Mutating a minibinder against a Streptomyces death-on-curing toxin

The starting design is an 89-residue helical minibinder that lies across a largely helical surface of its target, a Streptomyces death-on-curing family toxin from a type II toxin-antitoxin system. All structures and binding changes here are computed predictions, not experimental observations.

Target sequence: MHRPRARMFGTPAYEDPYEQAAALLHAIATNHPLVDGNKRTAWLAAATFLAVNGIDLADTDQELAYNLVIDVAAGHETEIARIAGRLRSL

Starting binder: EEEFDFDEEISEEEEEKVNKQASIIAEEFRKIAGKNFRKIIERSKLSEEELLRRVISILRSMKGYDKYKKPMKKYKRLFIVLMKKLRAQ

Predicted starting complex, target first:
């Protein structure tokens, strides 16, 4: 039988816009060979994704947003679900 | 240089970097959004200018992002090129 049931069945294509934005933030923030100013570019990408999905982060806690981007870029935050939760809590 | 250094326009090399960055981001957008990507983009009634204001406002609120005028100009350009690529697909 299969052992990694939760990882295999519980990992759908991201349909939650916050999880999608989190995946985007992570991909851009950690892809340093191709992105100048990774942190700002990663945030721009994620914020644009949320905005086109009708989610406006204009009144967010700036310190929390900054710390999230730093944590992701530094490799201290790698779990998409946790990143999404932090985006949702902004 | 001079009095009106409107030549602070992005260099040819920087424009190439912006275009490549926008392509990478657009590709990641499509992969992550999947089949719903175009519906999301087309249902957004906001103009590129309105979206830019929202995105730039957020960038301005992040500490350390407003230090240099040149980076903000680059990010506005990046956003414009990105939106064109997203809407062209």
């Amino acid at each position: 039988m299969h052992r990694p049931r939760a990882r295999m069945f519980g990992t759908p294509a991201y349909e939650d816009p916050y999880e999608q934005a989190a995946a985007l933030l992570h991909a851009i923030a950690t892809n340093h060979p191709l992105v100048d100013g990774n942190k700002r570019t990663a945030w721009l990408a994620a914020a644009t994704f949320l905005a086109v999905n009708g989610i406006d982060l204009a009144d967010t806690d700036q310190e929390l947003a900054y710390n999230l981007v730093i944590d992701v870029a530094a490799g201290h935050e790698t779990e998409i679900a946790r990143i999404a939760g932090r985006l949702r809590s902004l | 240089e001079e009095e009106f250094d409107f030549d602070e326009e992005i260099s040819e090399e920087e424009e190439e970097k912006v275009n490549k960055q926008a392509s990478i981001i657009a590709e990641e957008f499509r992969k992550i959004a999947g089949k719903n990507f175009r519906k999301i983009i087309e249902r957004s009634k906001l103009s590129e200018e309105e979206l830019l204001r929202r995105v730039i406002s957020i960038l301005r609120s992040m500490k350390g992002y407003d230090k240099y005028k040149k980076p903000m100009k680059k990010y506005k350009r990046l956003f414009i090129v990105l939106m064109k690529k997203l809407r062209a697909q």

Binder helix 2 sets Phe29 and Ile32 against target Leu24 and Phe49, while Ile40 in helix 3 meets target Val52. Helix 4 lays Val55, Ile58, Leu59 and Met62 around target Trp43 and Leu44, and helix 5 reaches target Asp36, Arg40 and Thr48. Each design is made from, and compared with, the best so far, called the reference.

1. What is the expected effect of Ile40Phe with Arg54Lys? Binding is expected to weaken. Phe40 keeps the contact with target Val52 and adds Asn53, while Lys54 turns a glancing contact with target Asp56 into a salt bridge. These apparent gains do not explain the decline.

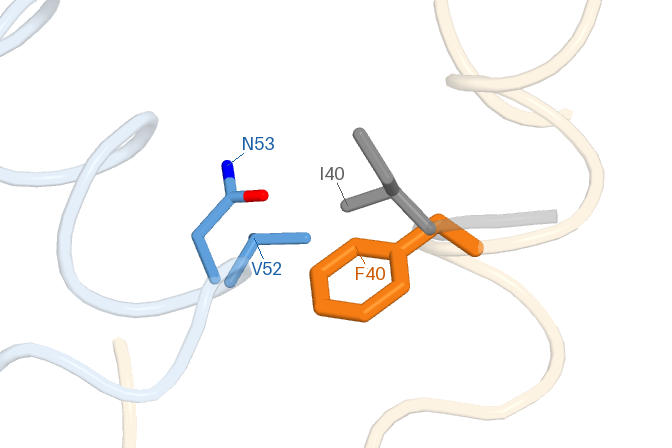
Ile40Phe is shown with the old side chain in gray, the new in orange, and target Val52 and Asn53 in blue. Each close-up shows one of several predicted models, with close polar atoms joined by dashes; the text counts only contacts that most of the models share.

2. Is the design with Leu59Phe and Phe79Lys a stronger or weaker binder than the reference? It is predicted to be far weaker. Leu59 originally rests on target Trp43 and Leu44, and Phe79 on target Thr48, but the mutant cannot be placed reliably. Extra bulk or a partly buried charge may be responsible.

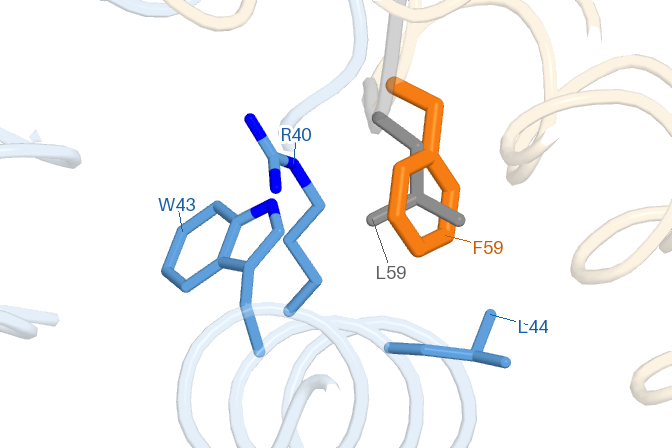
Leu59Phe is shown with target Arg40, Trp43 and Leu44.

3. Are Phe29Gly and Lys74Phe a help, a hindrance, or neither? They are a large predicted hindrance. Phe29 spans target Leu24, Thr48, Phe49 and Val52, whereas glycine only grazes Leu24. Phe74 gives up the salt bridge to target Asp36. Either loss could matter, and glycine may also loosen helix 2.

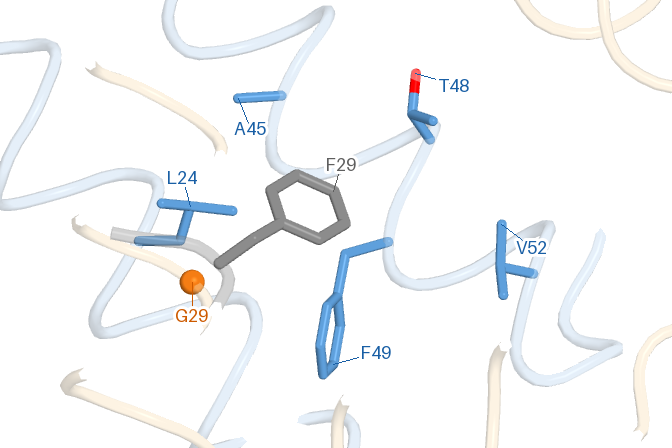
Phe29Gly is shown with target Leu24, Thr48, Phe49 and Val52.

4. Would you keep or drop Ile40Met with Ile41Lys? Drop it, as modelled binding suffers. Met40 reaches target Phe49 and Asn53 as well as Val52, and binder position 41, previously without a lasting contact, now brushes target Val52. The wider contacts leave the result unexplained.

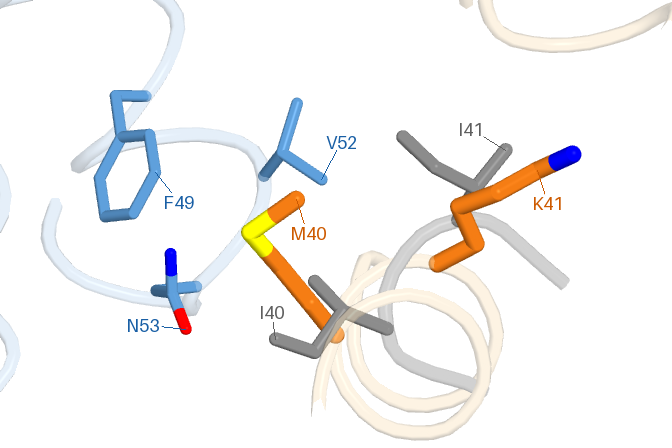
Ile40Met and Ile41Lys appear with target Phe49, Val52 and Asn53.

5. What should Ile41Lys with Met72Pro do to binding? The pair is expected to diminish it greatly. Neither position holds the target before or after, yet the binder shifts and helix 4 loses contacts with target Trp43, Leu44 and Ala51. Proline may distort helix 5 and so disturb its neighbor.

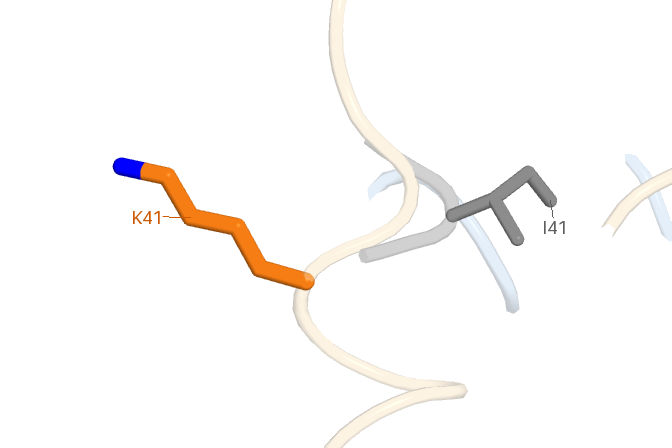
Ile41Lys appears with the old binder overlaid on the new pose and no target residue near enough to draw.

6. Do Leu51Lys and Arg54Leu make a stronger binder or a weaker one? The prediction is a much weaker one. In the reference, Leu51 covers target Ala51 and Val52, and Arg54 lies near target Asp56. The mutant has no dependable placement, perhaps because it offers charge to a nonpolar patch and a nonpolar side chain to an acid.

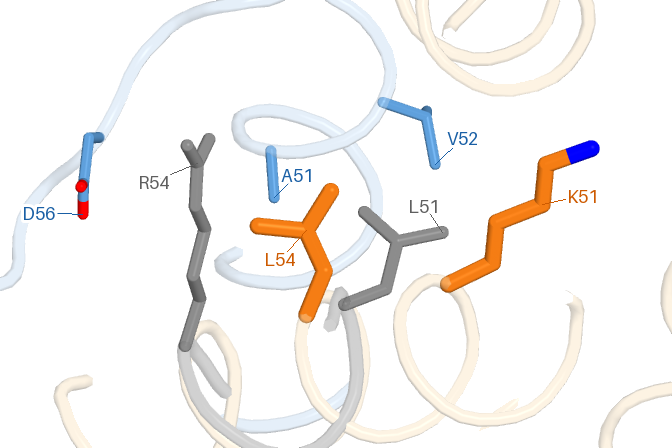
Leu51Lys and Arg54Leu are overlaid on the earlier pose beside target Ala51, Val52 and Asp56.

7. What is your verdict on Glu28Leu with Ile58Thr? They are a predicted help, and this design becomes the reference. Leu28 retains target Ala27 and Ile28 and adds Leu24, a nonpolar patch that plausibly suits leucine better than glutamate. Thr58 loses target Ala47 but stays against Trp43 and Leu57, gaining a hydrogen bond to that tryptophan. Neither mutation can be credited alone.

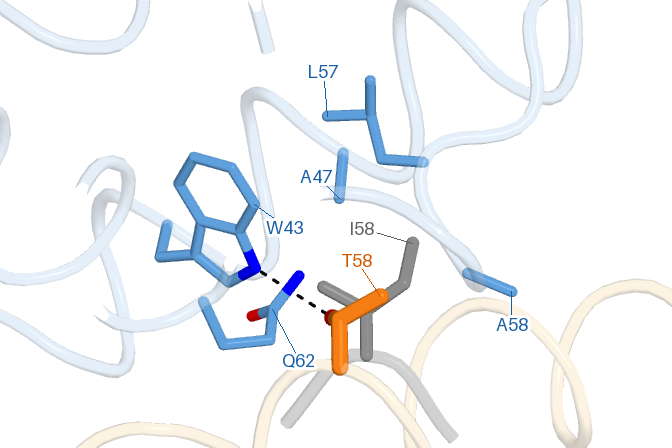
Ile58Thr is shown with target Trp43, Ala47 and Leu57.

8. Would you keep or drop Phe29Met with Lys74Glu? Either would do, since computed binding hardly shifts, and the reference stays. Phe29 now touches target Phe49 and Val52, while methionine meets target Leu24, Ala45, Thr48 and Phe49, apparently an adequate hydrophobic substitute. Glu74 loses only a faint contact with target Asp36.

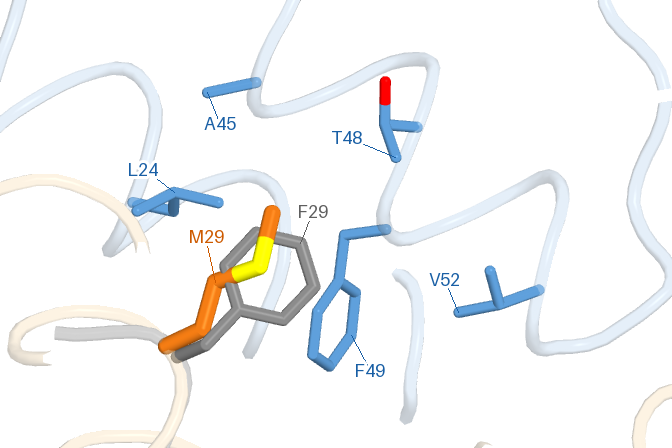
Phe29Met appears with target Leu24, Ala45, Thr48 and Phe49.

9. What effect is expected from Ile32Val with Ser61Arg? Essentially none is expected. Val32 preserves the backbone hydrogen bond to target Gln20 and trades target Leu24 for Phe49. Arg61 remains against target Gln62 and adds hydrogen bonds and a salt bridge to target Asp59, without evident net benefit.

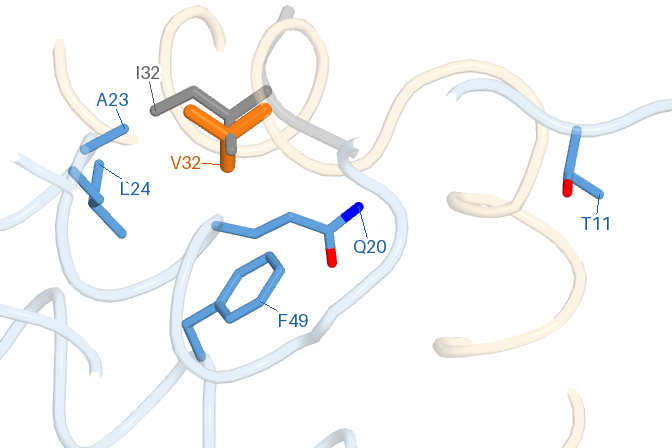
Ile32Val is shown with target Gln20, Ala23, Leu24 and Phe49.

10. Is the design with Lys70Ile and Met83Leu stronger or weaker? It is neither, with about equal predicted binding. Binder loop position 70 stays off the interface, and Leu83 loses methionine's contact with target Val52, suggesting that this contact is dispensable.

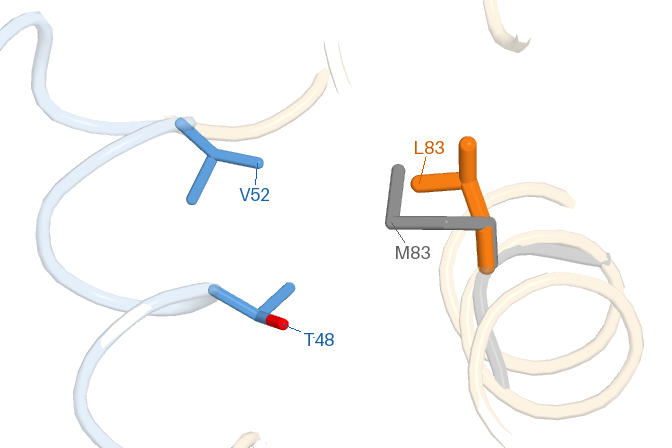
Met83Leu appears beside target Thr48 and Val52.

11. Do Arg54Lys and Lys74Arg help or hinder? They are predicted to do neither. Both conserve positive charge, so Lys54 still forms a salt bridge with target Asp56, and Arg74 skims target Asp36 as lysine does.

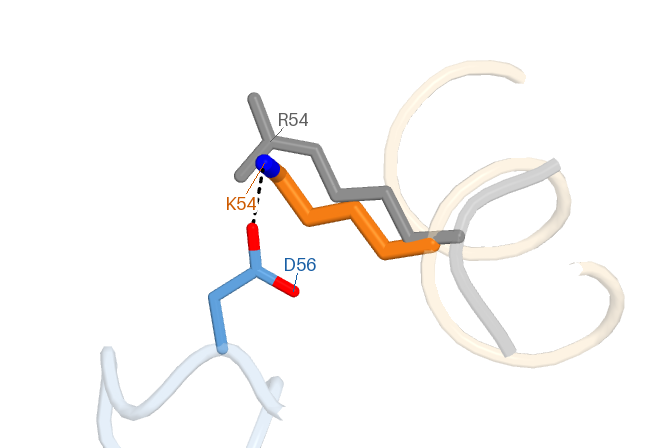
Arg54Lys is shown beside target Asp56.

12. Should Leu59Gln with Phe79Lys be kept or dropped? Drop it, because modelled binding suffers badly. Leu59 sits against target Arg40, Trp43 and Leu44, but glutamine leaves the tryptophan and scarcely reaches the other two. Binder position 79 moves from target Thr48 to Leu44, and the salt bridge to target Asp56 disappears. Polar side chains probably suit this hydrophobic center poorly.

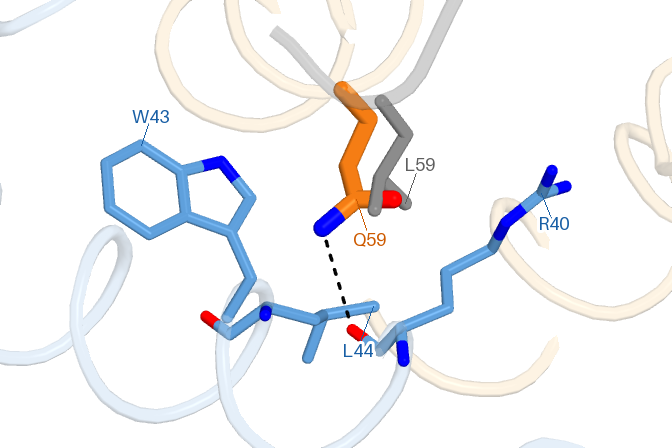
Leu59Gln appears with target Arg40, Trp43 and Leu44.

13. How should Gln21Arg with Ile56Arg affect binding? They are expected to diminish it. Binder position 21 keeps touching target Leu34, and position 56 has no stable partner either way. However, Leu59 loses target Arg40 and Trp43, so the harm may come indirectly from unsettling helix 4.

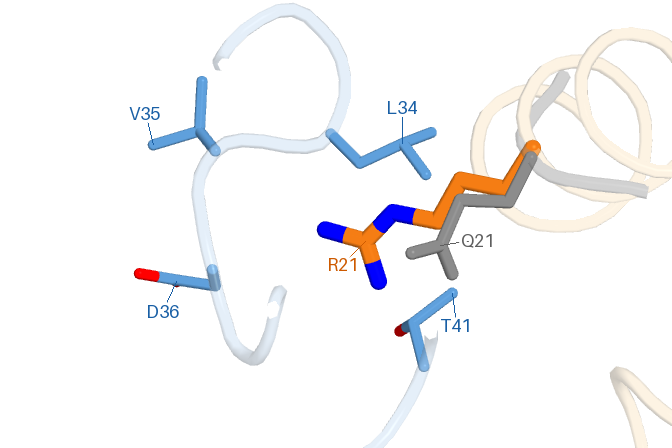
Gln21Arg is shown with target Leu34, Val35, Asp36 and Thr41.

14. Which better describes Phe29Gln with Ile40Tyr, stronger or weaker? Far weaker is the prediction. In the reference, Phe29 and Ile40 together cover target Phe49, Val52 and Asn53, but no trustworthy arrangement emerges for the mutant. Added polarity or bulk may spoil this patch.

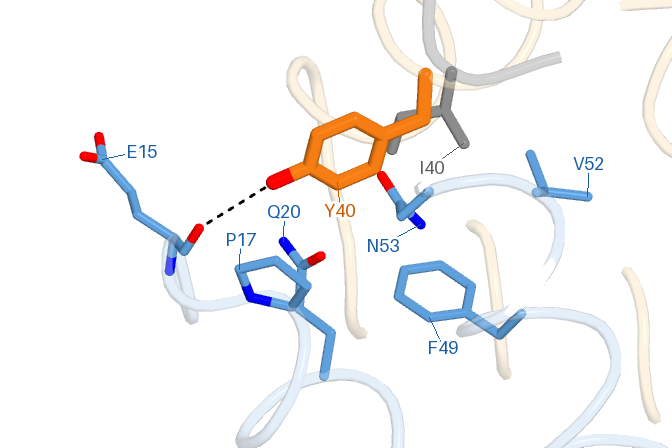
Ile40Tyr appears with target residues including Phe49, Val52 and Asn53.

15. Are Phe29His and Arg54Lys a help or a hindrance? They are a severe computed hindrance. His29 keeps target Phe49 and exchanges Val52 for Leu24, while Lys54 retains the salt bridge to target Asp56. Since Arg54Lys is tolerated in design 11, the more polar histidine is the likelier cause.

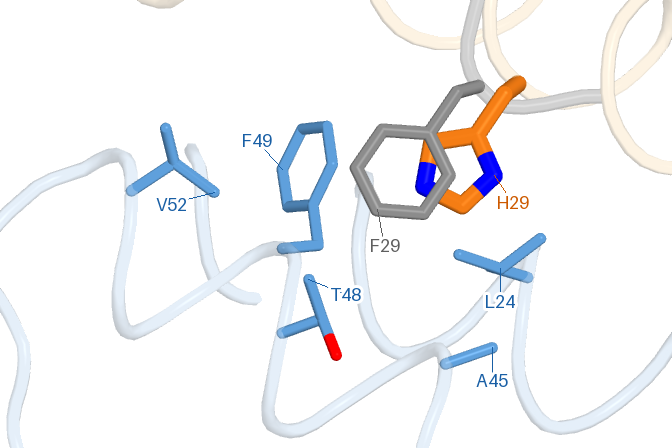
Phe29His is shown with target Leu24, Phe49 and Val52.

16. Would you keep or drop Ile40Arg with Arg54Asn? Drop it, as predicted binding declines. Arg40 hydrogen-bonds to target Asn53 but leaves Val52, and Asn54 replaces the salt bridge to target Asp56 with a hydrogen bond. The new bonds seem not to repay the lost hydrophobic and charged contacts.

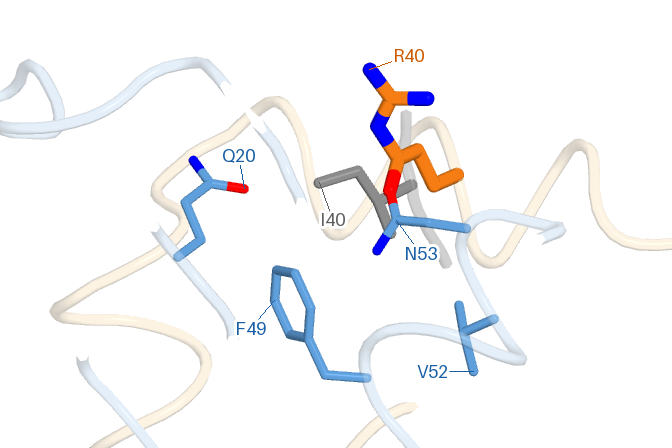
Ile40Arg appears with target Gln20, Phe49, Val52 and Asn53.

17. What is the expected effect of Gly64Ala with Phe79Leu? They are expected to enhance binding, and this design becomes the reference. Ala64 loses glycine's slight contact with target Arg40, and Leu79 meets target Thr48 as phenylalanine does. The contacts do not explain the gain, though alanine may steady helix 4 or leucine may fit more easily.

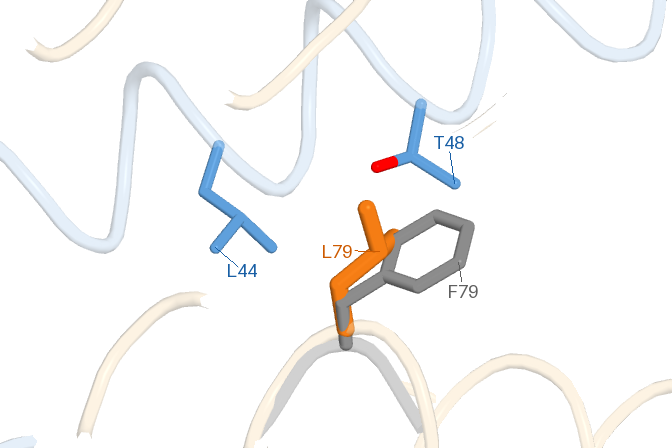
Phe79Leu is shown with target Leu44 and Thr48.

Design 17 is the best overall. It carries Glu28Leu, Ile58Thr, Gly64Ala and Phe79Leu and is predicted to bind far better than the start.

Final binder: EEEFDFDEEISEEEEEKVNKQASIIAELFRKIAGKNFRKIIERSKLSEEELLRRVISTLRSMKAYDKYKKPMKKYKRLLIVLMKKLRAQ

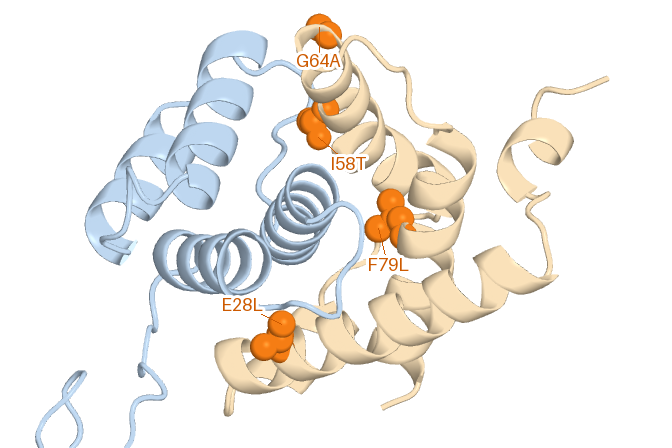
The final complex shows the target in pale blue, the binder in pale orange and the mutated side chains as orange spheres.

The predictions favor a broad hydrophobic binder face with well-placed polar groups. In helix 2, they favor Leu28 against target Leu24 and Ile28, a large nonpolar residue such as phenylalanine or methionine at 29, and isoleucine or valine at 32. Ile40 suits target Val52. Around target Trp43, Leu44 and Thr48, they favor nonpolar Val55, Leu59, Met62 and Leu79, with Thr58 supplying a hydrogen bond and Ala64 continuing helix 4. Arginine or lysine at binder position 54 complements target Asp56.

The predictions disfavor designs with glycine or polar residues at binder position 29, larger residues at 40, phenylalanine or glutamine at 59, positive charge at 51, 56 or 79, or proline within helix 5. Because every mutation comes paired with another, these preferences for single positions remain inferences.